The target is a UspA domain-containing protein from Selaginella moellendorffii.

Target sequence: MTRNVGIAIDLSPTSRYALRWALEHFARDGDHIFVLVVRKKEGEDTALFEKAGTPLIPMHDYDEHVLDKYGIQPDPEVFATIREHREKKKFAVDGKVYYGDAREKIIEAVGDLKLDLLVLGSRGLGTVKRALLGSVSNYVINNAPCPVTVVKLPESQSNS

Starting minibinder sequence: ETLAEAYKKHADGVHAQYPKKSPEQIKKMAKNLTKSQLETAIDLLEVQLEAGIITDDRYKKLVKILKKELAQ

Backbone model:
Amino acid sequence: MTRNVGIAIDLSPTSRYALRWALEHFARDGDHIFVLVVRKKEGEDTALFEKAGTPLIPMHDYDEHVLDKYGIQPDPEVFATIREHREKKKFAVDGKVYYGDAREKIIEAVGDLKLDLLVLGSRGLGTVKRALLGSVSNYVINNAPCPVTVVKLPESQSNS
Amino acid sequence: ETLAEAYKKHADGVHAQYPKKSPEQIKKMAKNLTKSQLETAIDLLEVQLEAGIITDDRYKKLVKILKKELAQ
């Protein structure tokens, strides 16, 4: 069974942990993984992609010239994590960058990419778990039209 | 580390959507899910049962709701 799995990242330690967790534990052979990044609108560099985001970006084989065109600098840790797990499981991985409000754009991605599952990192720190869920994760878990899993960063890896 | 063990690490609070929702909330949500999304939701409930996050009774009730919608 093929699934469309969205993993939203913002390059924080929590989101990178959520990516690794999802690839280790949720990803299955035949899955199509979408790594979602939402950036702020920044003038002319993003004007072309404001409405629908970038085209899909193959994350196992990408052209740096194309990423420069989209105003994106690759995160080596993200790509290494993807490469490592693709050695173990046969899944497709594409990136897509959206521009605007993360709360709105992650929800829009569910319909745009027909996501069956959405994985987010929480911003869980300290002793009050509900107070530490970030505003994006809280909004998405309450409004997404697909199943959502929110991954909590283990306390030992929580950044002070 | 099994999927159930990994899932259990983030079970408190609002980390997993279905263990905290009432049957009425699940029924309302299910009406708007695709077949593939419903199948994925059922799979997630099975993992939560294995992880010990939900009871067998709760699992059976929620899966019944989702399977009824899946059959339509």
């Amino acid at each position: 069974m093929t699934r469309n799995v969205g993993i939203a990242i913002d390059l924080s330690p929590t989101s990178r942990y959520a990516l690794r967790w999802a690839l280790e534990h949720f990803a299955r052979d035949g899955d199509h993984i979408f790594v979602l990044v939402v950036r702020k609108k920044e003038g002319e560099d993003t004007a072309l992609f404001e409405k629908a985001g970038t085209p899909l970006i193959p994350m196992h084989d990408y052209d740096e010239h194309v990423l420069d065109k989209y105003g994106i600098q690759p995160d080596p840790e993200v790509f290494a994590t993807i490469r490592e797990h693709r050695e173990k499981k046969k899944f497709a991985v594409d990136g897509k960058v959206y521009y605007g409000d993360a709360r709105e754009k992650i929800i829009e991605a569910v319909g745009d990419l027909k996501l069956d599952l959405l994985v987010l990192g929480s911003r869980g720190l300290g002793t009050v778990k509900r107070a530490l869920l970030g505003s994006v994760s809280n909004y998405v878990i309450n409004n997404a039209p697909c199943p959502v899993t929110v991954v909590k960063l283990p306390e030992s890896q929580s950044n002070s | 580390e099994t999927l159930a063990e990994a899932y259990k690490k983030h079970a408190d609070g609002v980390h997993a959507q279905y263990p905290k929702k009432s049957p009425e909330q699940i029924k309302k949500m299910a009406k708007n899910l695709t077949k593939s999304q419903l199948e994925t939701a059922i799979d997630l409930l099975e993992v939560q049962l294995e992880a010990g996050i939900i009871t067998d009774d709760r699992y059976k009730k929620l899966v019944k709701i989702l399977k009824k919608e899946l059959a339509q």

All structures and binding changes described here were computed by a structure prediction model, and none was measured.

## Round 1: A6R+D12Y+D43Y

With A6R+D12Y+D43Y, the binder was expected to bind less tightly. Its Ala6 had rested against the target's Trp21 and His25, its Asp43 had formed a salt bridge with target Arg28, and its Asp12 had no regular partner. The variant could not be placed reliably, so crowding at position 6 and loss of the charge pair were only possible causes.

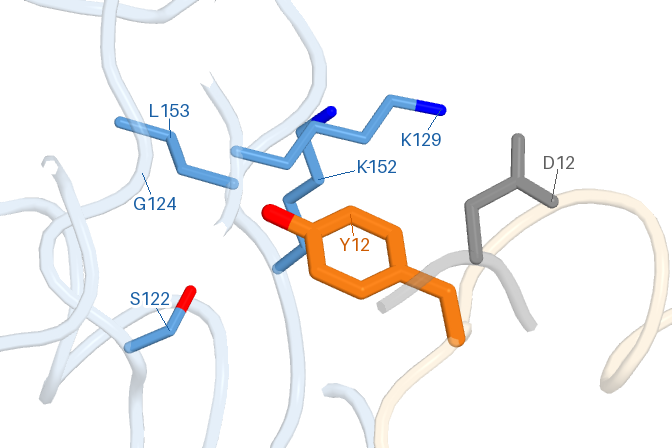
D12Y overlaid on the earlier pose near target Lys129, Lys152 and Leu153, with the old side chain gray, the new one orange and target residues blue. The close-ups each come from a single predicted structure, whose polar contacts are dashed; the text follows the consensus of the predictions, so the two can differ.

## Round 2: Y7E+Q17K+L44K

According to the structural model, Y7E+Q17K+L44K sharply decreased binding and left the pose uncertain. The binder's Tyr7 and Leu44 had both covered target Phe26, with Tyr7 also reaching Trp21 and Thr149, while its Gln17 had hydrogen-bonded to the backbone of target Ile141. Charged side chains probably suited these largely greasy surfaces poorly.

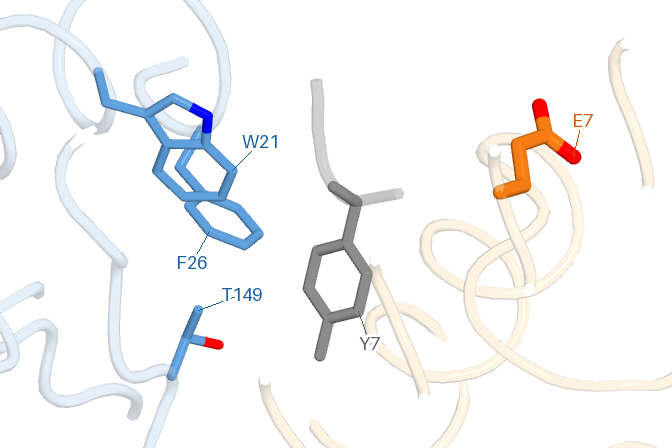
Y7E overlaid on the earlier pose beside target Trp21, Phe26 and Thr149.

## Round 3: H15W

Predicted affinity for the H15W variant stayed about the same. The binder's His15 had lain against target Val150 and shared a backbone hydrogen bond with it. Trp15 kept neither interaction, and binder Tyr18 left target Pro147. The contacts did not explain why these losses cost so little. The starting sequence remained the working design.

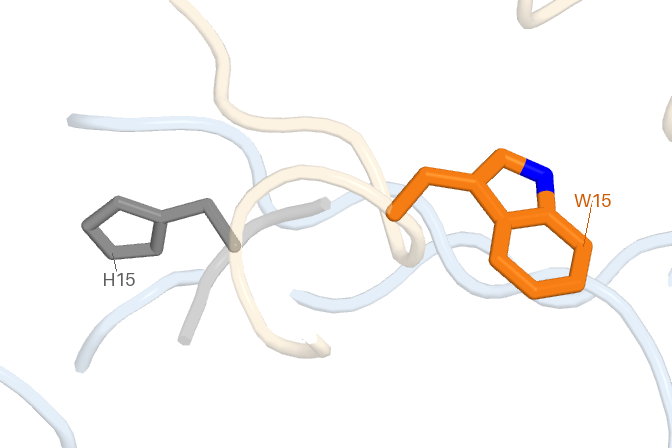
H15W with the old binder overlaid on the new pose, and no target residue close enough to draw.

## Round 4: K9R+S36A+A41R

Put simply, K9R+S36A+A41R made the modelled binder stick much less tightly, with no dependable pose. On helix 3, alanine removed the Ser36 hydroxyl that had bonded to target Asp116, and arginine added bulk where Ala41 had grazed target Pro147. Either could have hurt. The binder's Lys9 had made no lasting contact.

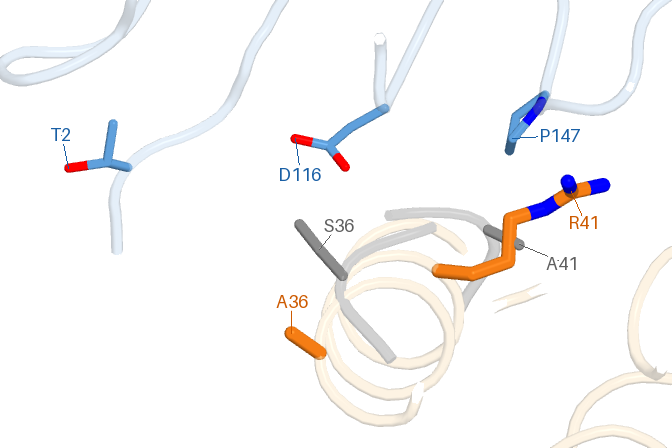
A41R and S36A overlaid on the earlier pose near target Thr2, Asp116 and Pro147.

## Round 5: Q17N

With Q17N, the binder was expected to bind more tightly. Gln17, in a binder loop, had engaged only target Ile141. Asn17 nestled against the target's Ile141, Pro147 and Val148, hydrogen-bonded to the backbones of Cys146 and Val148, and paired its own backbone with Val148. The shorter amide apparently let the loop settle along the target strand.

Binder His15 also reached target Leu133, and binder Tyr18 took over contacts with target Pro145 and Cys146 from Gln37. This variant became the working design.

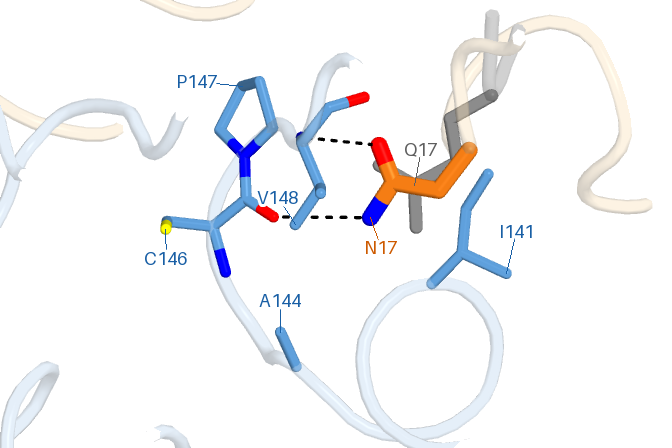
Q17N among target Ile141, Cys146, Pro147 and Val148.

## Round 6: A16F

According to the structural model, A16F decreased binding. The binder's Ala16 had only brushed target Ile141 and Val148, and the ring added merely a glancing touch on Thr149. Binder His10 gained target Pro154, but Tyr18, Leu33 and Thr40 lost contacts with the target's Cys146, Pro145 and Leu117, respectively. The extra bulk seemed to unsettle the fit.

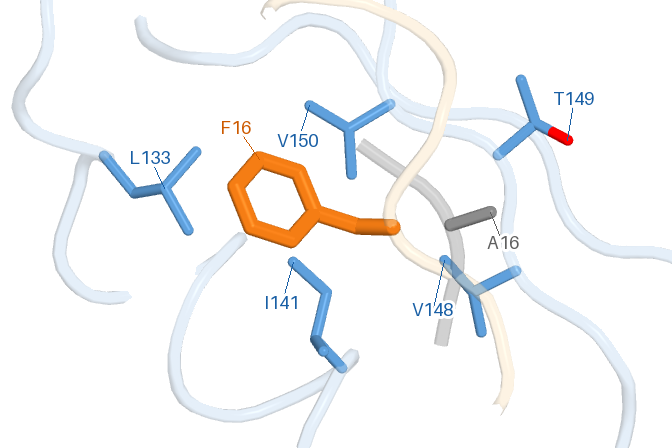
A16F beside target Ile141, Val148 and Thr149.

## Round 7: H10I+T34W+Q37D

Predicted affinity for the H10I+T34W+Q37D variant fell steeply, and its placement was unreliable. The binder's His10 had touched target Tyr17 and Trp21, and its Thr34 had skimmed target Asp116. Binder Gln37 had hydrogen-bonded to Asp116 and the target's Leu115 backbone, so an acid there may have been repelled, though it was not tested alone.

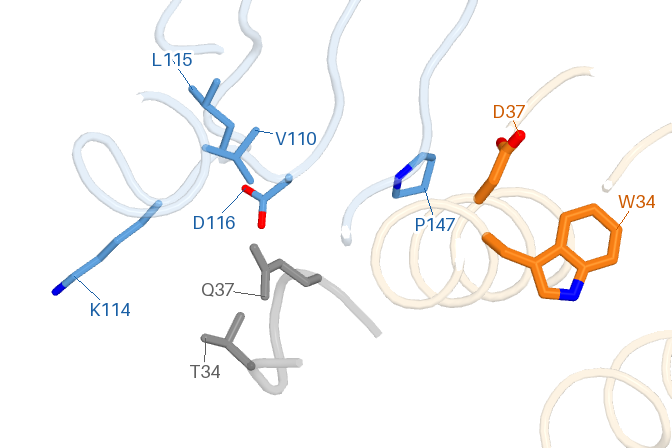
Q37D and T34W overlaid on the earlier pose near target Leu115 and Asp116.

## Round 8: Q37E

Put simply, Q37E made the modelled binder stick far less tightly, again without a trustworthy pose. Glutamate has nearly the shape of glutamine, which pointed to chemistry as the cause. It could not donate a side-chain hydrogen bond to the backbone of target Leu115, and it would bring a negative charge close to target Asp116.

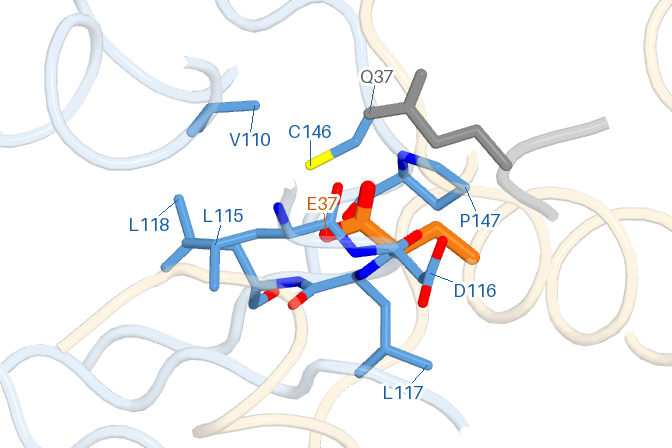
Q37E overlaid on the earlier pose near target Leu115, Asp116 and Pro147.

## Round 9: E1A+H15V+Q37P

With E1A+H15V+Q37P, the binder was expected to bind much less tightly, and no clear pose emerged. Its Glu1 had leaned on target His25, and its His15 had engaged target Leu133, Val150 and Lys152. Proline was a plausible culprit, since it lacked Gln37's hydrogen-bond donors and could distort helix 3.

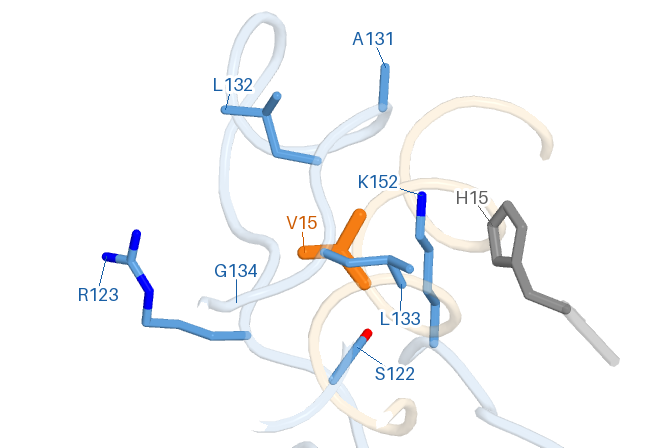
H15V overlaid on the earlier pose near target Leu133 and Lys152.

## Round 10: G13F+N17L+M29T

According to the structural model, G13F+N17L+M29T greatly decreased binding. The binder's Gly13 had shared a backbone hydrogen bond with target Lys152, whereas Phe13 only grazed Val150. Binder Thr29 lost methionine's contact with target Pro145. Leu17, similar in size to asparagine but nonpolar, kept none of the bonds to target Cys146 and Val148, which likely contributed.

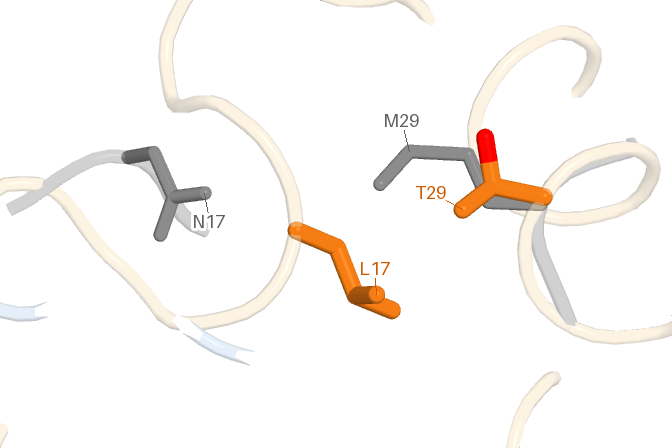
N17L and M29T with the old binder overlaid on the new pose, and no target residue close enough to draw.

## Round 11: L33R+S36R+A41V

Predicted affinity for the L33R+S36R+A41V variant dropped sharply. Binder Arg36 replaced serine's hydrogen bond to target Asp116 with a salt bridge and reached Met1 and Thr2, while binder Val41 stayed on target Pro147. Binder Arg33 bonded to the backbone of target Pro145, a residue leucine had simply rested against, and binder Tyr18 lost its own bond there. That exchange may have mattered, but the contacts hardly explained so large a drop.

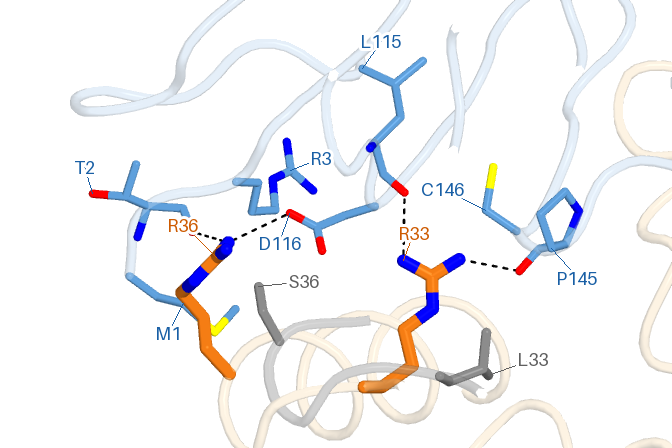
S36R and L33R near target Met1, Thr2, Asp116, Pro145 and Cys146.

## Round 12: H10Q+A11P+A16S

Put simply, H10Q+A11P+A16S made the modelled binder stick more tightly. Where binder His10 had faced target Tyr17 and Trp21, Gln10 lay against Val151 and hydrogen-bonded to the Lys152 backbone. Binder Pro11 met target Lys152, where alanine had found no partner, and may have stiffened the loop. Binder Ser16 turned a faint touch on target Val148 into a hydrogen bond to its backbone.

Binder Gly13 lost its bond to target Lys152, while His15 gained contact with target Val150. No substitution could be credited alone, and all three entered the working design.

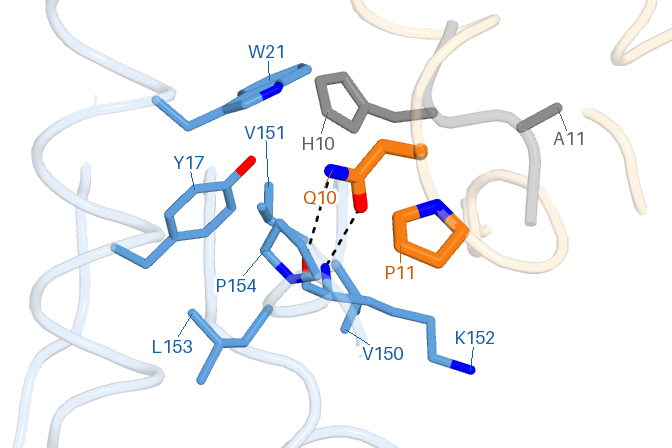
H10Q and A11P near target Tyr17, Trp21, Val151 and Lys152.

## Round 13: Y18L

With Y18L, the binder was expected to bind less tightly. Its Tyr18 had covered target Cys146 and Pro147 and hydrogen-bonded to the Pro145 backbone. Leucine kept only Pro147, although binder Met29 picked up Cys146. This target loop seemed to reward tyrosine's combination of a broad ring and a hydroxyl.

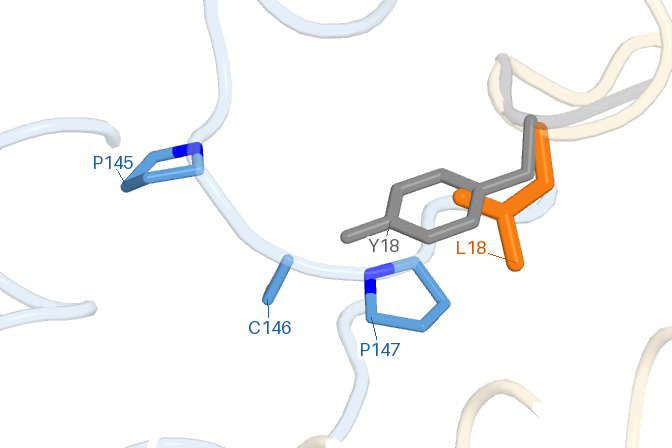
Y18L beside target Pro145, Cys146 and Pro147.

## Round 14: V14I+H15E+S22T

According to the structural model, V14I+H15E+S22T decreased binding. Binder Ile14 reached target Trp21 and Val151, where valine had only skimmed Thr149. Binder Glu15 formed a salt bridge with target Lys152 but gave up histidine's packing against Leu133 and Val150, and position 22 stayed off the interface. Binder Tyr7 lost target Thr149, and Gln10 lost Val151 and Lys152, perhaps outweighing the gains.

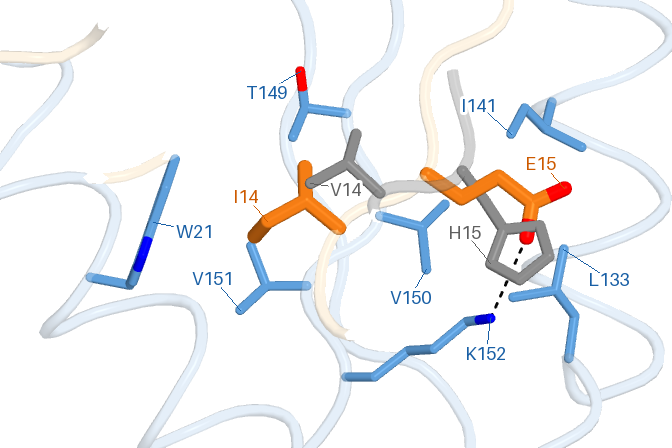
H15E and V14I near target Trp21, Val150, Val151 and Lys152.

## Round 15: K21F

Predicted affinity for the K21F variant went down a long way. The binder's Lys21 had made only slight contact with target Asn142, and Phe21 found no stable partner. The pose shifted, taking binder Glu1 and Leu3 off target His25 and bringing binder Asp12 near the like-charged target Glu155. The local contacts did not explain the movement.

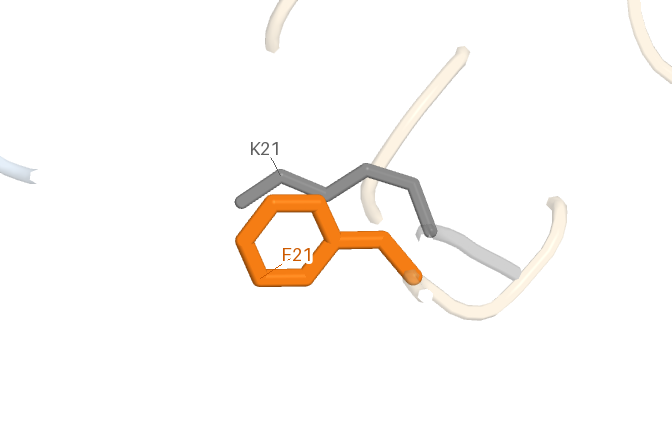
K21F with the old binder overlaid on the new pose, and no target residue close enough to draw.

## Round 16: V14I+H15E+L33M

Put simply, V14I+H15E+L33M made the modelled binder stick much less tightly. Binder Ile14 pressed against target Trp21 and Thr149, and binder Tyr7 again lost Thr149. Binder Glu15 kept target Leu133 and Val150 but not Lys152, while Met33, like leucine, only brushed target Pro145. These modest changes left the size of the loss unexplained.

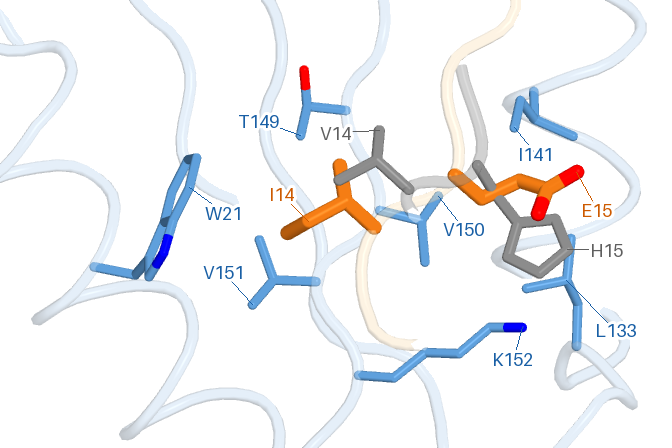
H15E and V14I near target Trp21, Leu133, Thr149 and Val150.

## Round 17: Q10A+D12G+E39R

With Q10A+D12G+E39R, the binder was expected to bind about as tightly as before. Its Ala10 lost glutamine's hold on target Val151 and Lys152, Gly12 stayed peripheral, and Arg39 loosened the contact with target Met1. Binder Pro11, His15 and Ser16 also shed interactions, but Gly13 regained its backbone bond to target Lys152, possibly compensating. The working design was kept.

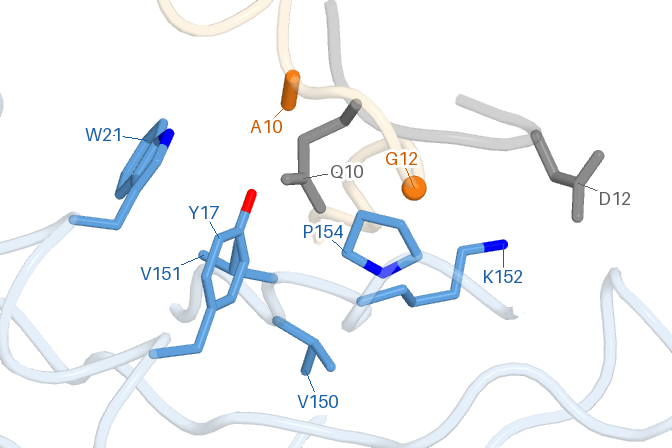
Q10A and D12G near target Trp21, Val151, Lys152 and Pro154.

## Round 18: V14I+K20E+I53L

According to the structural model, V14I+K20E+I53L greatly decreased binding. Binder positions 20 and 53 stayed off the interface, while Ile14 contacted target Trp21, Thr149 and Val151. Binder Gln10, Pro11 and His15 lost packing against target Val151, Lys152 and Val150, respectively. Isoleucine may have crowded the loop, as every variant carrying it fared worse, but it was never tested alone.

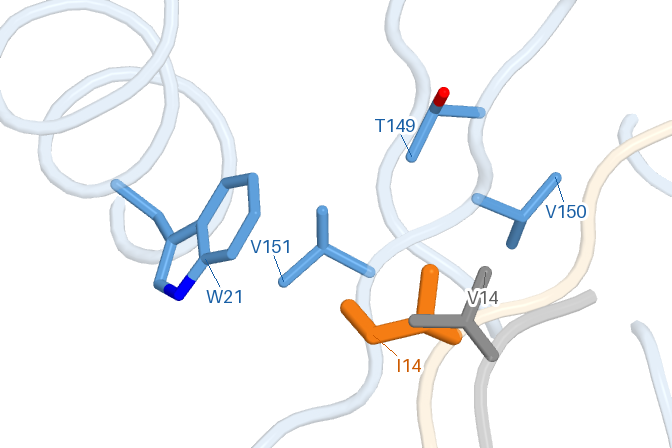
V14I beside target Trp21, Thr149, Val150 and Val151.

## What the predictions favored

The best design came from round 12. It carried H10Q+A11P+A16S+Q17N and was predicted to bind far better than the start, with a confidently modelled interface.

Final sequence: ETLAEAYKKQPDGVHSNYPKKSPEQIKKMAKNLTKSQLETAIDLLEVQLEAGIITDDRYKKLVKILKKELAQ

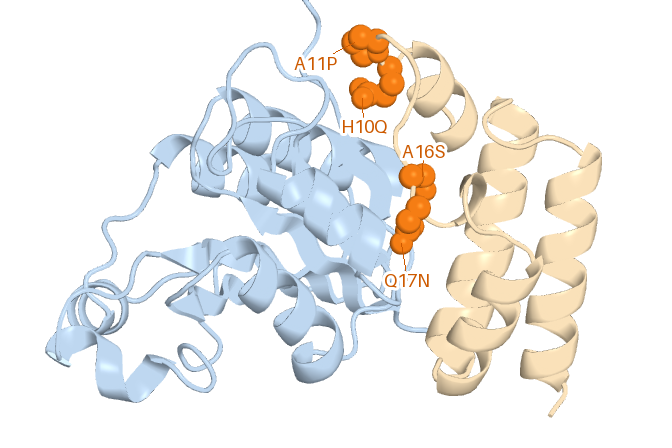
The final complex, with the target pale blue, the binder pale orange and side chains that differ from the start as orange spheres.

The predictions favored a binder loop running along the target from Pro145 to Lys152 and hydrogen-bonding to its backbone. The clearest preferences there were a short amide at binder position 17 and tyrosine at 18, with a small residue such as serine at 16. Gln10 and Pro11 helped as a group with Ser16, though Gln10 appeared replaceable.

The binder's Leu3, Ala6, Tyr7 and Leu44 covered the target's Trp21, His25 and Phe26 patch, which seemed to call for uncharged, hydrophobic side chains. Near target Leu115 and Asp116, the predictions favored neutral hydrogen-bond donors, above all binder Gln37, with Ser36 alongside.

Single substitutions argued against an acid at binder position 37, leucine at 18 and phenylalanine at 16 or 21, while combinations cast doubt on isoleucine at 14. New salt bridges did not rescue the variants that formed them, so the modelled gains seemed to depend more on a close fit to the target's backbone than on added bulk or charge.